The starting design is an 85-residue helical minibinder, and its target is the archaeal UPF0235 protein H5T41_07160, or possibly one domain of it.

Target sequence: MDHEKIVRTQAVAKETPEGVVIELIVSPGAKSSKIEGLDRWRNRLVVRVTSPPERGKANEELQTLLSDFFESDVEIVKGYGSRLKTVLVRRDFQSVESRLKGLNEKSS

Starting design: SEAEIELTEKEQEEMAEVEEELPEEYEKAFDALFEEMKKLAKEMENAKSRREARRKAKKLRKKARKLPKKAAKVMRKLIKKVLAQ

Computed backbone of the complex, before any changes:
Amino acid sequence: MDHEKIVRTQAVAKETPEGVVIELIVSPGAKSSKIEGLDRWRNRLVVRVTSPPERGKANEELQTLLSDFFESDVEIVKGYGSRLKTVLVRRDFQSVESRLKGLNEKSS
Amino acid sequence: SEAEIELTEKEQEEMAEVEEELPEEYEKAFDALFEEMKKLAKEMENAKSRREARRKAKKLRKKARKLPKKAAKVMRKLIKKVLAQ
């Protein structure tokens, strides 16, 4: 296995028998929901939501956004009441990684 | 370009633990300090701005002391790491 690939896998997304686990940080107060990009210092995917965190609306908004982005079922598996969340994407690692790479195509 | 600071797995876990426990009233302050620290790391990579970056780091440390104890400690560790490059 390529050493660089192992490091990236441990950073944001991990392959599991059930799918791909991704660590998130949820940024509140946006005018619309969107996937911001990868934060390499915190090793989390930054996602903006409009809903307050209570009553499950923010979580439903998040699941819808990510399901559309990854074109797969997405489940929150940790951090239901926290801005630091863990999700399971029920899809193969290569497809998930490819879509995450699309977020990193930014000029600097 | 990206800063060349590498956070160890343990450092990342400590930061996540702190952010998870952070009272809501401190979230904006923490995020702002974190973004300033990222900018500091970029300035430290550039020899022309390194001296000014070290001066800014003193202000950053003072701001970090206003965070809850655990968050302040993590932020100070990260600032020290940035300055050590």
């Amino acid at each position: 296995m390529d050493h660089e690939k192992i490091v990236r896998t441990q950073a944001v997304a991990k392959e599991t028998p059930e799918g791909v686990v991704i660590e998130l940080i949820v940024s509140p107060g946006a005018k619309s929901s969107k996937i911001e990009g990868l934060d390499r210092w915190r090793n989390r995917l930054v996602v903006r939501v409009t809903s307050p965190p209570e009553r499950g609306k923010a979580n439903e908004e998040l699941q819808t956004l990510l399901s559309d982005f990854f074109e797969s079922d997405v489940e929150i598996v940790k951090g239901y009441g926290s801005r630091l969340k863990t999700v399971l994407v029920r899809r193969d690692f290569q497809s998930v990684e490819s879509r995450l790479k699309g977020l990193n195509e930014k000029s600097s | 370009s990206e800063a060349e600071i590498e956070l160890t797995e343990k450092e990342q876990e400590e930061m996540a633990e702190v952010e998870e426990e952070l009272p809501e009233e401190y979230e904006k302050a923490f995020d702002a300090l974190f973004e300033e620290m990222k900018k500091l790391a970029k300035e430290m990579e550039n020899a022309k701005s390194r001296r000014e970056a070290r001066r800014k780091a003193k202000k950053l440390r003072k701001k970090a002391r206003k965070l809850p104890k655990k968050a302040a400690k993590v932020m100070r560790k990260l600032i020290k790491k940035v300055l050590a490059q």

The binder's N-terminal loop (Ile5, Leu7) and second helix (Phe34, Met37, Lys38, Ala41) gather around the target's Trp41. Binder Glu19 and Asp31 each form salt bridges with the target's Arg42 and Arg83, while binder Lys38 pairs with target Asp39.

All structures and outcomes here are computed rather than measured, with each effect judged by comparing predicted interfaces. Every design mutates the incumbent, the best design so far, and is compared with it.

Is the Ala3Arg variant a weaker or stronger partner for the target?

Prediction: Apparently neither. Ala3, in the binder's opening loop, only grazes the target's Trp41, and arginine finds no lasting contact, so little seems to be at stake. The starting design remains the incumbent.

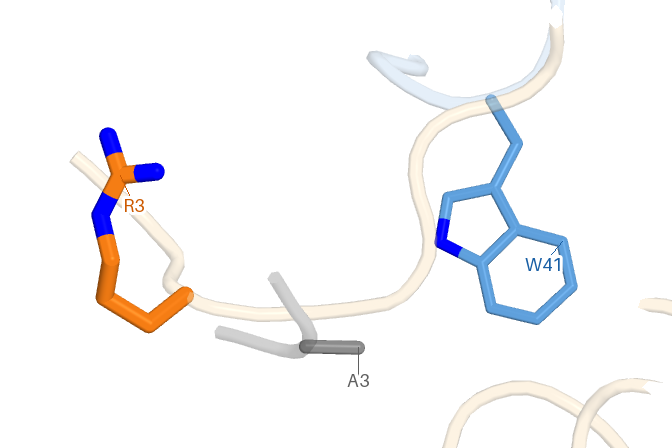
Ala3Arg near target Trp41, with the old side chain in gray, the new one in orange and target residues in blue. Throughout, dashed lines are the polar contacts of just the one model drawn; a bond that most other predictions lack is treated as absent in the text.

Is binding lost with Ala16Ser?

Prediction: No, it's preserved. On the binder's first helix, alanine brushes target Leu84, and serine brushes both Leu84 and Arg44. Such light contact appears to tolerate a hydroxyl without rewarding it, and the incumbent stays.

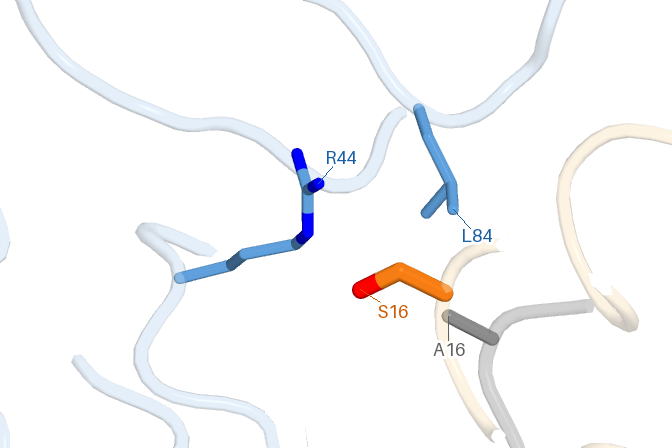
Ala16Ser beside the target's Arg44 and Leu84.

Does Lys38Arg + Ala41His give this binder better affinity for the target than the incumbent has?

Prediction: No, about equal affinity. On the second helix, Arg38 keeps the salt bridge to target Asp39 but gives up lysine's packing on target Trp41, a ring that binder His41 touches as alanine did. The binder shifts, bringing its Glu4 against target Arg40. Small gains and losses may cancel, and neither mutation is kept.

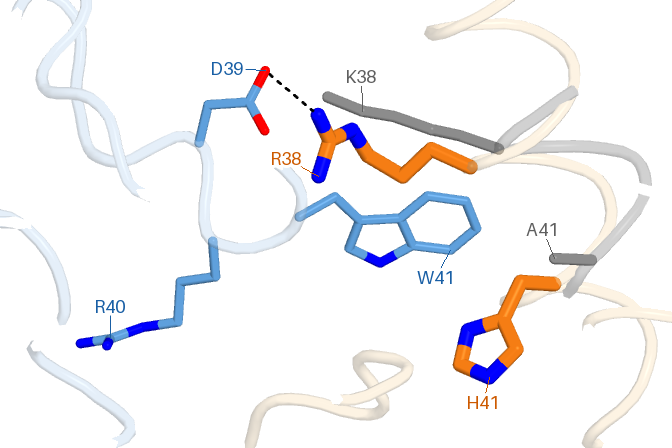
Lys38Arg + Ala41His with the target's Asp39, Arg40 and Trp41.

Does Ser1Asn make a weaker or stronger partner?

Prediction: Neither, it appears. The binder's first residue has no stable contact with the target in either form. Binder Leu7 slips off target Trp41 at no evident cost, and the incumbent is unchanged.

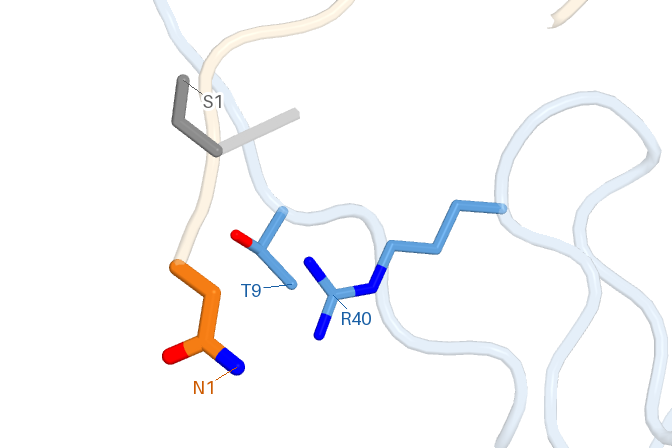
Ser1Asn near target Thr9 and Arg40, with the old binder laid onto the new pose.

Is binding lost with Glu19Lys?

Prediction: Yes, binding declines sharply. From the first helix, Glu19 bridges the target's Arg42 and Arg83 and rests against its Leu84. With lysine, the binder has no reliable placement. The likely cause is that a positive charge now faces two arginines, turning attraction into repulsion. The mutation is dropped.

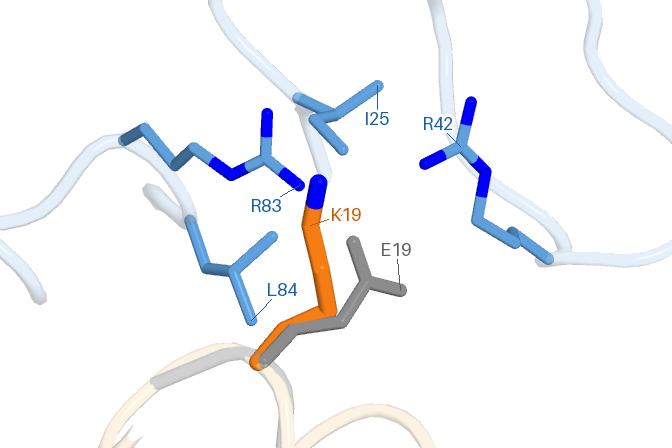
Glu19Lys laid onto the earlier pose, with target Ile25, Arg42, Arg83 and Leu84.

Does Glu2Gly + Asp31Lys give better affinity than the incumbent has?

Prediction: No, far poorer affinity. Binder Glu2 has no steady partner, whereas Asp31, on the second helix, pairs with target Arg42 and Arg83. The variant cannot be placed with confidence. Charge reversal beside the arginines is the natural suspect, though the two mutations are not separated, and both are discarded.

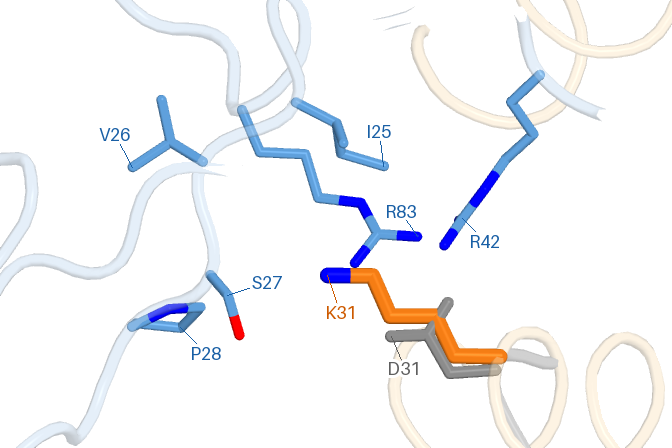
Asp31Lys laid onto the earlier pose, with target residues including Ser27, Arg42 and Arg83.

Is the Ala16Asn variant a weaker or stronger partner?

Prediction: Apparently neither. Like serine at this position, asparagine only skims the target's Arg44 and Leu84. The binder shifts and its Leu7 leaves target Trp41, yet this edge of the interface seems to accept a modest polar side chain. The incumbent stays.

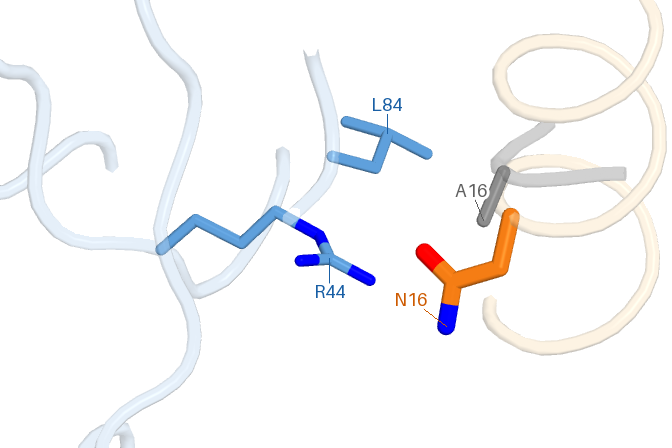
Ala16Asn beside the target's Arg44 and Leu84.

Is binding lost with Glu2Gln?

Prediction: No, it's preserved. Neither side chain at this loop position holds on to the target. Binder Glu4 gains contact with target Arg40, and binder Leu78 with target Trp41, without displacing the incumbent. The charge at position 2 looks dispensable, which fits Asp31Lys being the damaging half of the earlier pair.

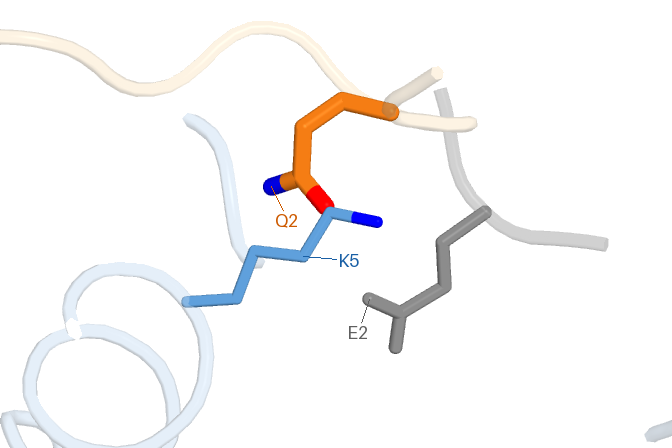
Glu2Gln near target Lys5, with the old binder laid onto the new pose.

Does Phe30Lys improve on the incumbent's affinity?

Prediction: No, affinity is far poorer. Phe30, on the second helix, makes only glancing contact with target Arg83, yet the lysine variant has no dependable pose. So small a contact does not explain the loss. The ring may support the binder's own fold, or the added positive charge may repel the arginine. Phe30 stays.

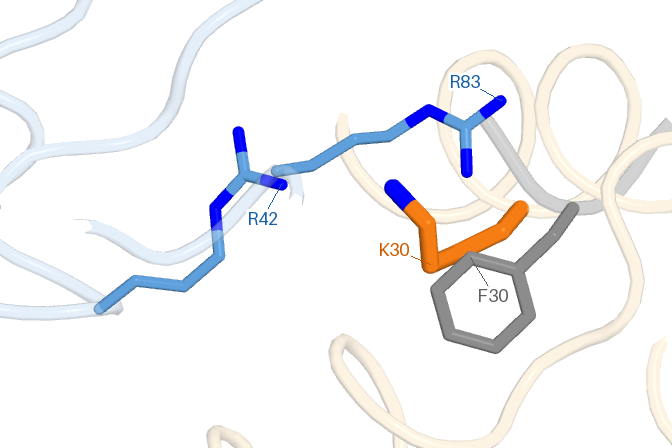
Phe30Lys near the target's Arg42 and Arg83.

Is the Phe34Ile variant a weaker or stronger partner?

Prediction: Much stronger, it appears. On the second helix, phenylalanine lies against the target's Trp41 and Arg42, while isoleucine touches only Arg42. Binder Met15 loses its packing on that arginine, but binder Gln12 gains a hydrogen bond to the backbone of target Trp41, and binder Leu78 packs on its ring. A smaller hydrophobic side chain may let the tryptophan settle more snugly. This design becomes the incumbent.

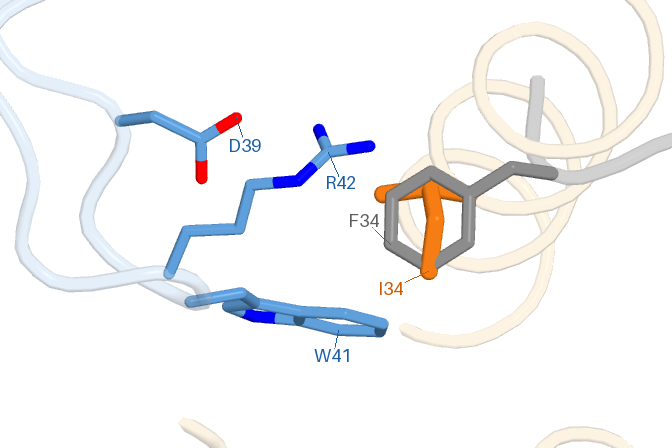
Phe34Ile with the target's Asp39, Trp41 and Arg42.

Is binding lost with Glu19Ser + Glu27Arg?

Prediction: Yes, binding declines steeply. Ser19 hardly reaches the two target arginines that glutamate bridged. Arg27, on the second helix, still lies against target Arg83, but now sets like charges together. The binder moves and loses the bridge from its Asp31 to Arg83, and a new one from its Glu13 to target Arg44 does not compensate. Both mutations plausibly hurt, and the Phe34Ile design stays.

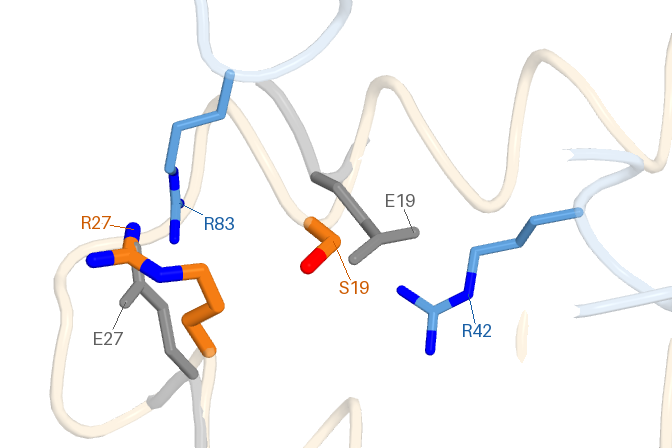
Glu19Ser + Glu27Arg with target Arg42 and Arg83, the old binder laid onto the new pose.

Does Glu35Lys + Lys38Glu give better affinity than the incumbent has?

Prediction: No, far poorer affinity. Lys35 removes an acid from beside target Asp39 but makes no steady contact. Glu38 still packs on target Trp41, yet faces Asp39 with a like charge where lysine made a salt bridge. The pose changes, and binder Ile5 and Gln12 lose their hold on Trp41. Since arginine is tolerated at position 38, a positive charge there probably matters. The pair is dropped.

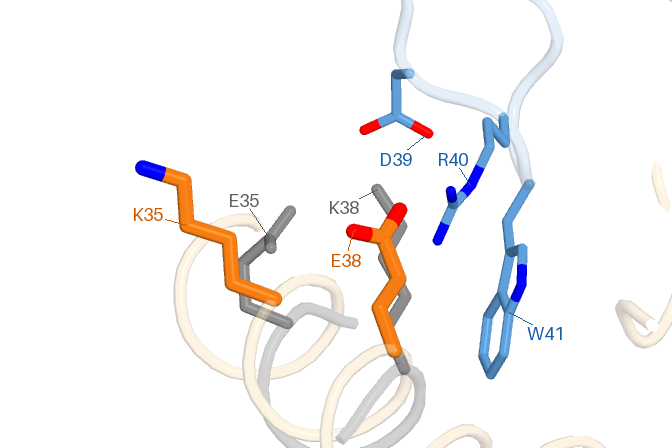
Glu35Lys + Lys38Glu with the target's Asp39, Arg40 and Trp41.

Does Glu19Lys + Ile34Lys make a weaker or stronger partner?

Prediction: Much weaker, it appears. Lysines replace both the acid that bridges the target's arginines and the isoleucine that rests on its Arg42, and no convincing pose emerges. Glu19Lys alone has this effect on the starting design, so Lys34 cannot be judged separately. The incumbent stays.

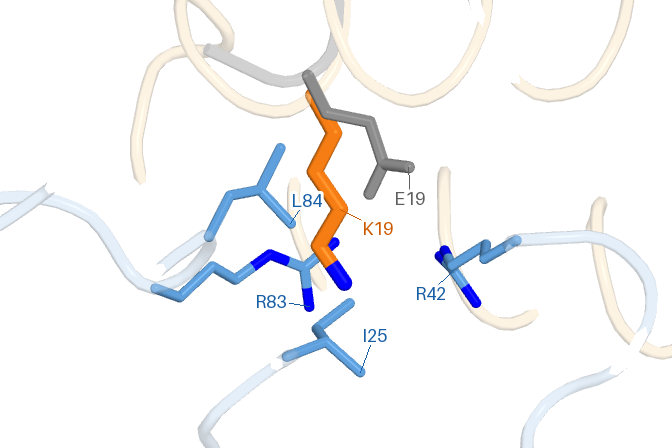
Glu19Lys laid onto the earlier pose, with target Ile25, Arg42, Arg83 and Leu84.

Is binding lost with Leu7Phe + Glu20Arg?

Prediction: Yes, binding declines. In the opening loop, Phe7 packs on target Trp41 as leucine does, and binder Val82 joins it. On the first helix, Arg20 gives up glutamate's contact with target Leu84 and sits near target Arg44. Repulsion there is a plausible cause, though phenylalanine may share the blame. Neither is kept.

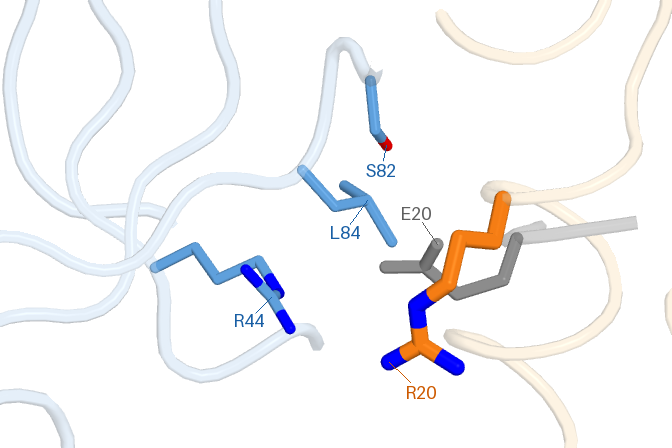
Glu20Arg with the target's Arg44, Ser82 and Leu84.

Does Met15Glu + Ala16Val improve on the incumbent's affinity?

Prediction: No, affinity is far poorer. In the incumbent, binder Met15 grazes target Arg42, and Ala16 grazes target Arg44 and Leu84. The variant has no trustworthy placement, which these light contacts do not explain. Losing a hydrophobic side chain and adding a branched one might unsettle the first helix. Both mutations are discarded.

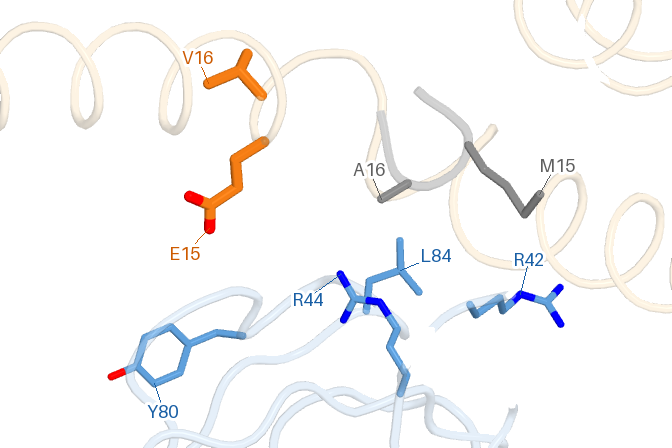
Met15Glu + Ala16Val laid onto the earlier pose, with target Arg42, Arg44, Tyr80 and Leu84.

Is the Asp31Trp variant a weaker or stronger partner?

Prediction: Much weaker, it appears. A bulky neutral ring replaces the acid that pairs with target Arg42 and Arg83, and the binder's position becomes uncertain. Together with the Lys31 design, this suggests that the site needs a compact negative group. Asp31 stays.

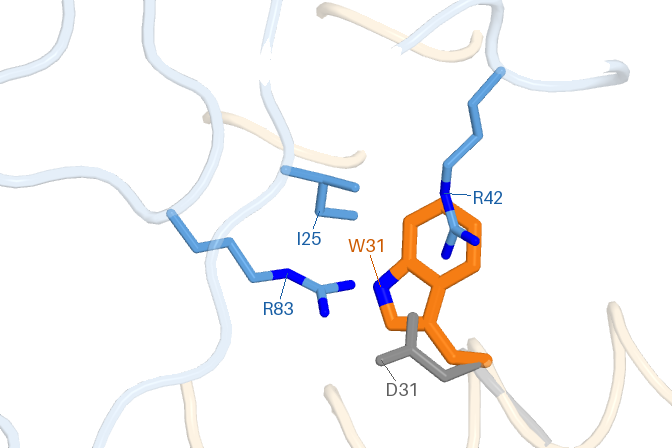
Asp31Trp laid onto the earlier pose, with target Ile25, Arg42 and Arg83.

Is binding lost with Leu7Arg?

Prediction: Yes, binding declines. Arg7 keeps leucine's packing on target Trp41 and adds hydrogen bonds to the backbones of target Val7 and Trp41. However, the binder shifts, its Gln12 loses the bond to Trp41, and its Glu2 approaches the like-charged target Asp39. The rearrangement seems to cost more than the new bonds return, so Leu7 stays.

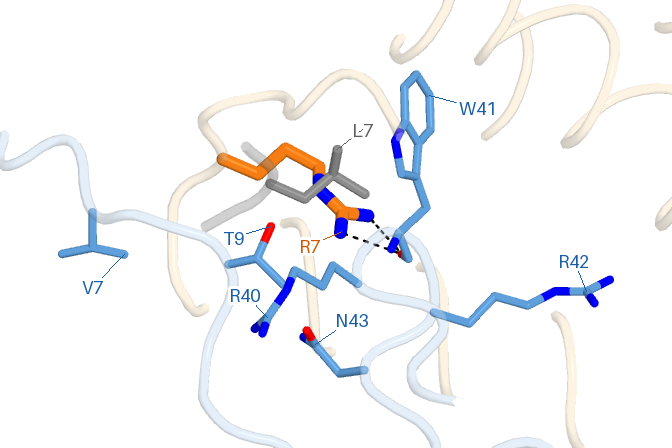
Leu7Arg with target residues including Val7 and Trp41, the old binder laid onto the new pose.

Does Glu19Asp + Glu27Gln give better affinity than the incumbent has?

Prediction: Yes, better affinity. Asp19 retains both arginine bridges and the contact with target Leu84, adding packing on target Ile25 and a backbone-mediated hydrogen bond with target Arg83. Gln27 still rests on Arg83, and also touches target Pro28 and hydrogen-bonds to target Glu54. The shorter acid may draw the first helix closer, and an amide probably suits Glu54 better than an acid, but neither mutation is tested alone. This design becomes the incumbent.

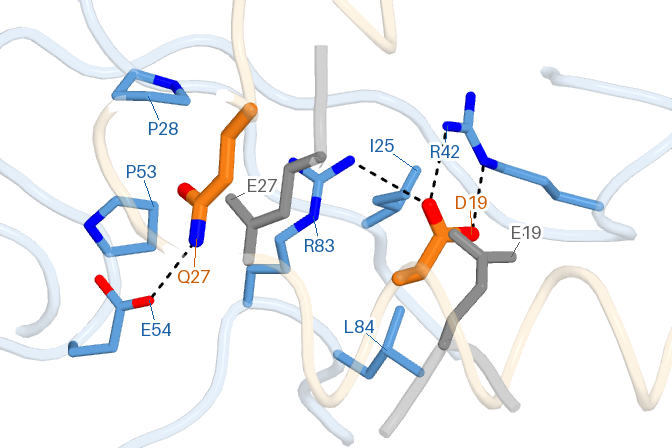
Glu19Asp + Glu27Gln with target residues including Ile25, Pro28, Arg42, Glu54 and Arg83.

The best design overall carries Glu19Asp + Glu27Gln + Phe34Ile. It is predicted to bind far better than the starting design, with a confidently modelled interface.

Final design: SEAEIELTEKEQEEMAEVDEELPEEYQKAFDALIEEMKKLAKEMENAKSRREARRKAKKLRKKARKLPKKAAKVMRKLIKKVLAQ

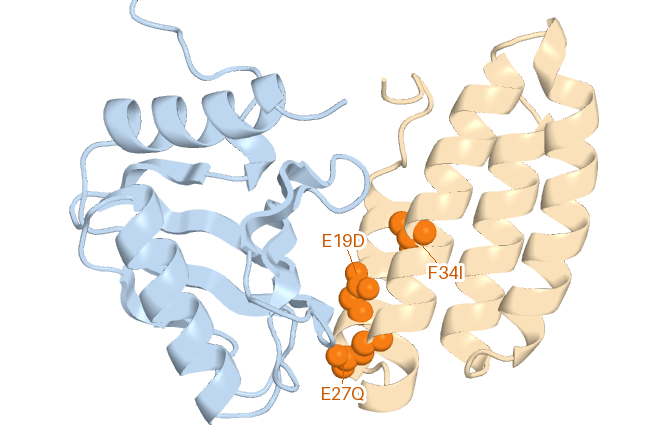
The final complex, with the target in pale blue, the binder in pale orange and the side chains that differ from the start as orange spheres.

The predictions favor a binder that meets the target's Arg42 and Arg83 with acids at positions 19 and 31, aspartate at both in the best design. Glutamine at binder position 27, introduced together with Asp19, suits the surface formed by target Pro28, Glu54 and Arg83. They also favor a largely hydrophobic cradle for target Trp41, built from binder Ile5, Leu7, Met37, Ala41 and Leu78, with Gln12 bonding to the tryptophan's backbone. Nearby, binder position 34 does better with isoleucine than phenylalanine, and position 38 suits lysine or arginine opposite target Asp39.

The changes to avoid are positive charges facing the target's arginines, removal of either central acid, an acid at binder position 38, and replacement of binder Phe30 or Leu7 with a basic residue. Binder Met15 and Ala16 are safer left alone than changed together, while the mutations tested singly at positions 1 to 3 and 16 make little predicted difference.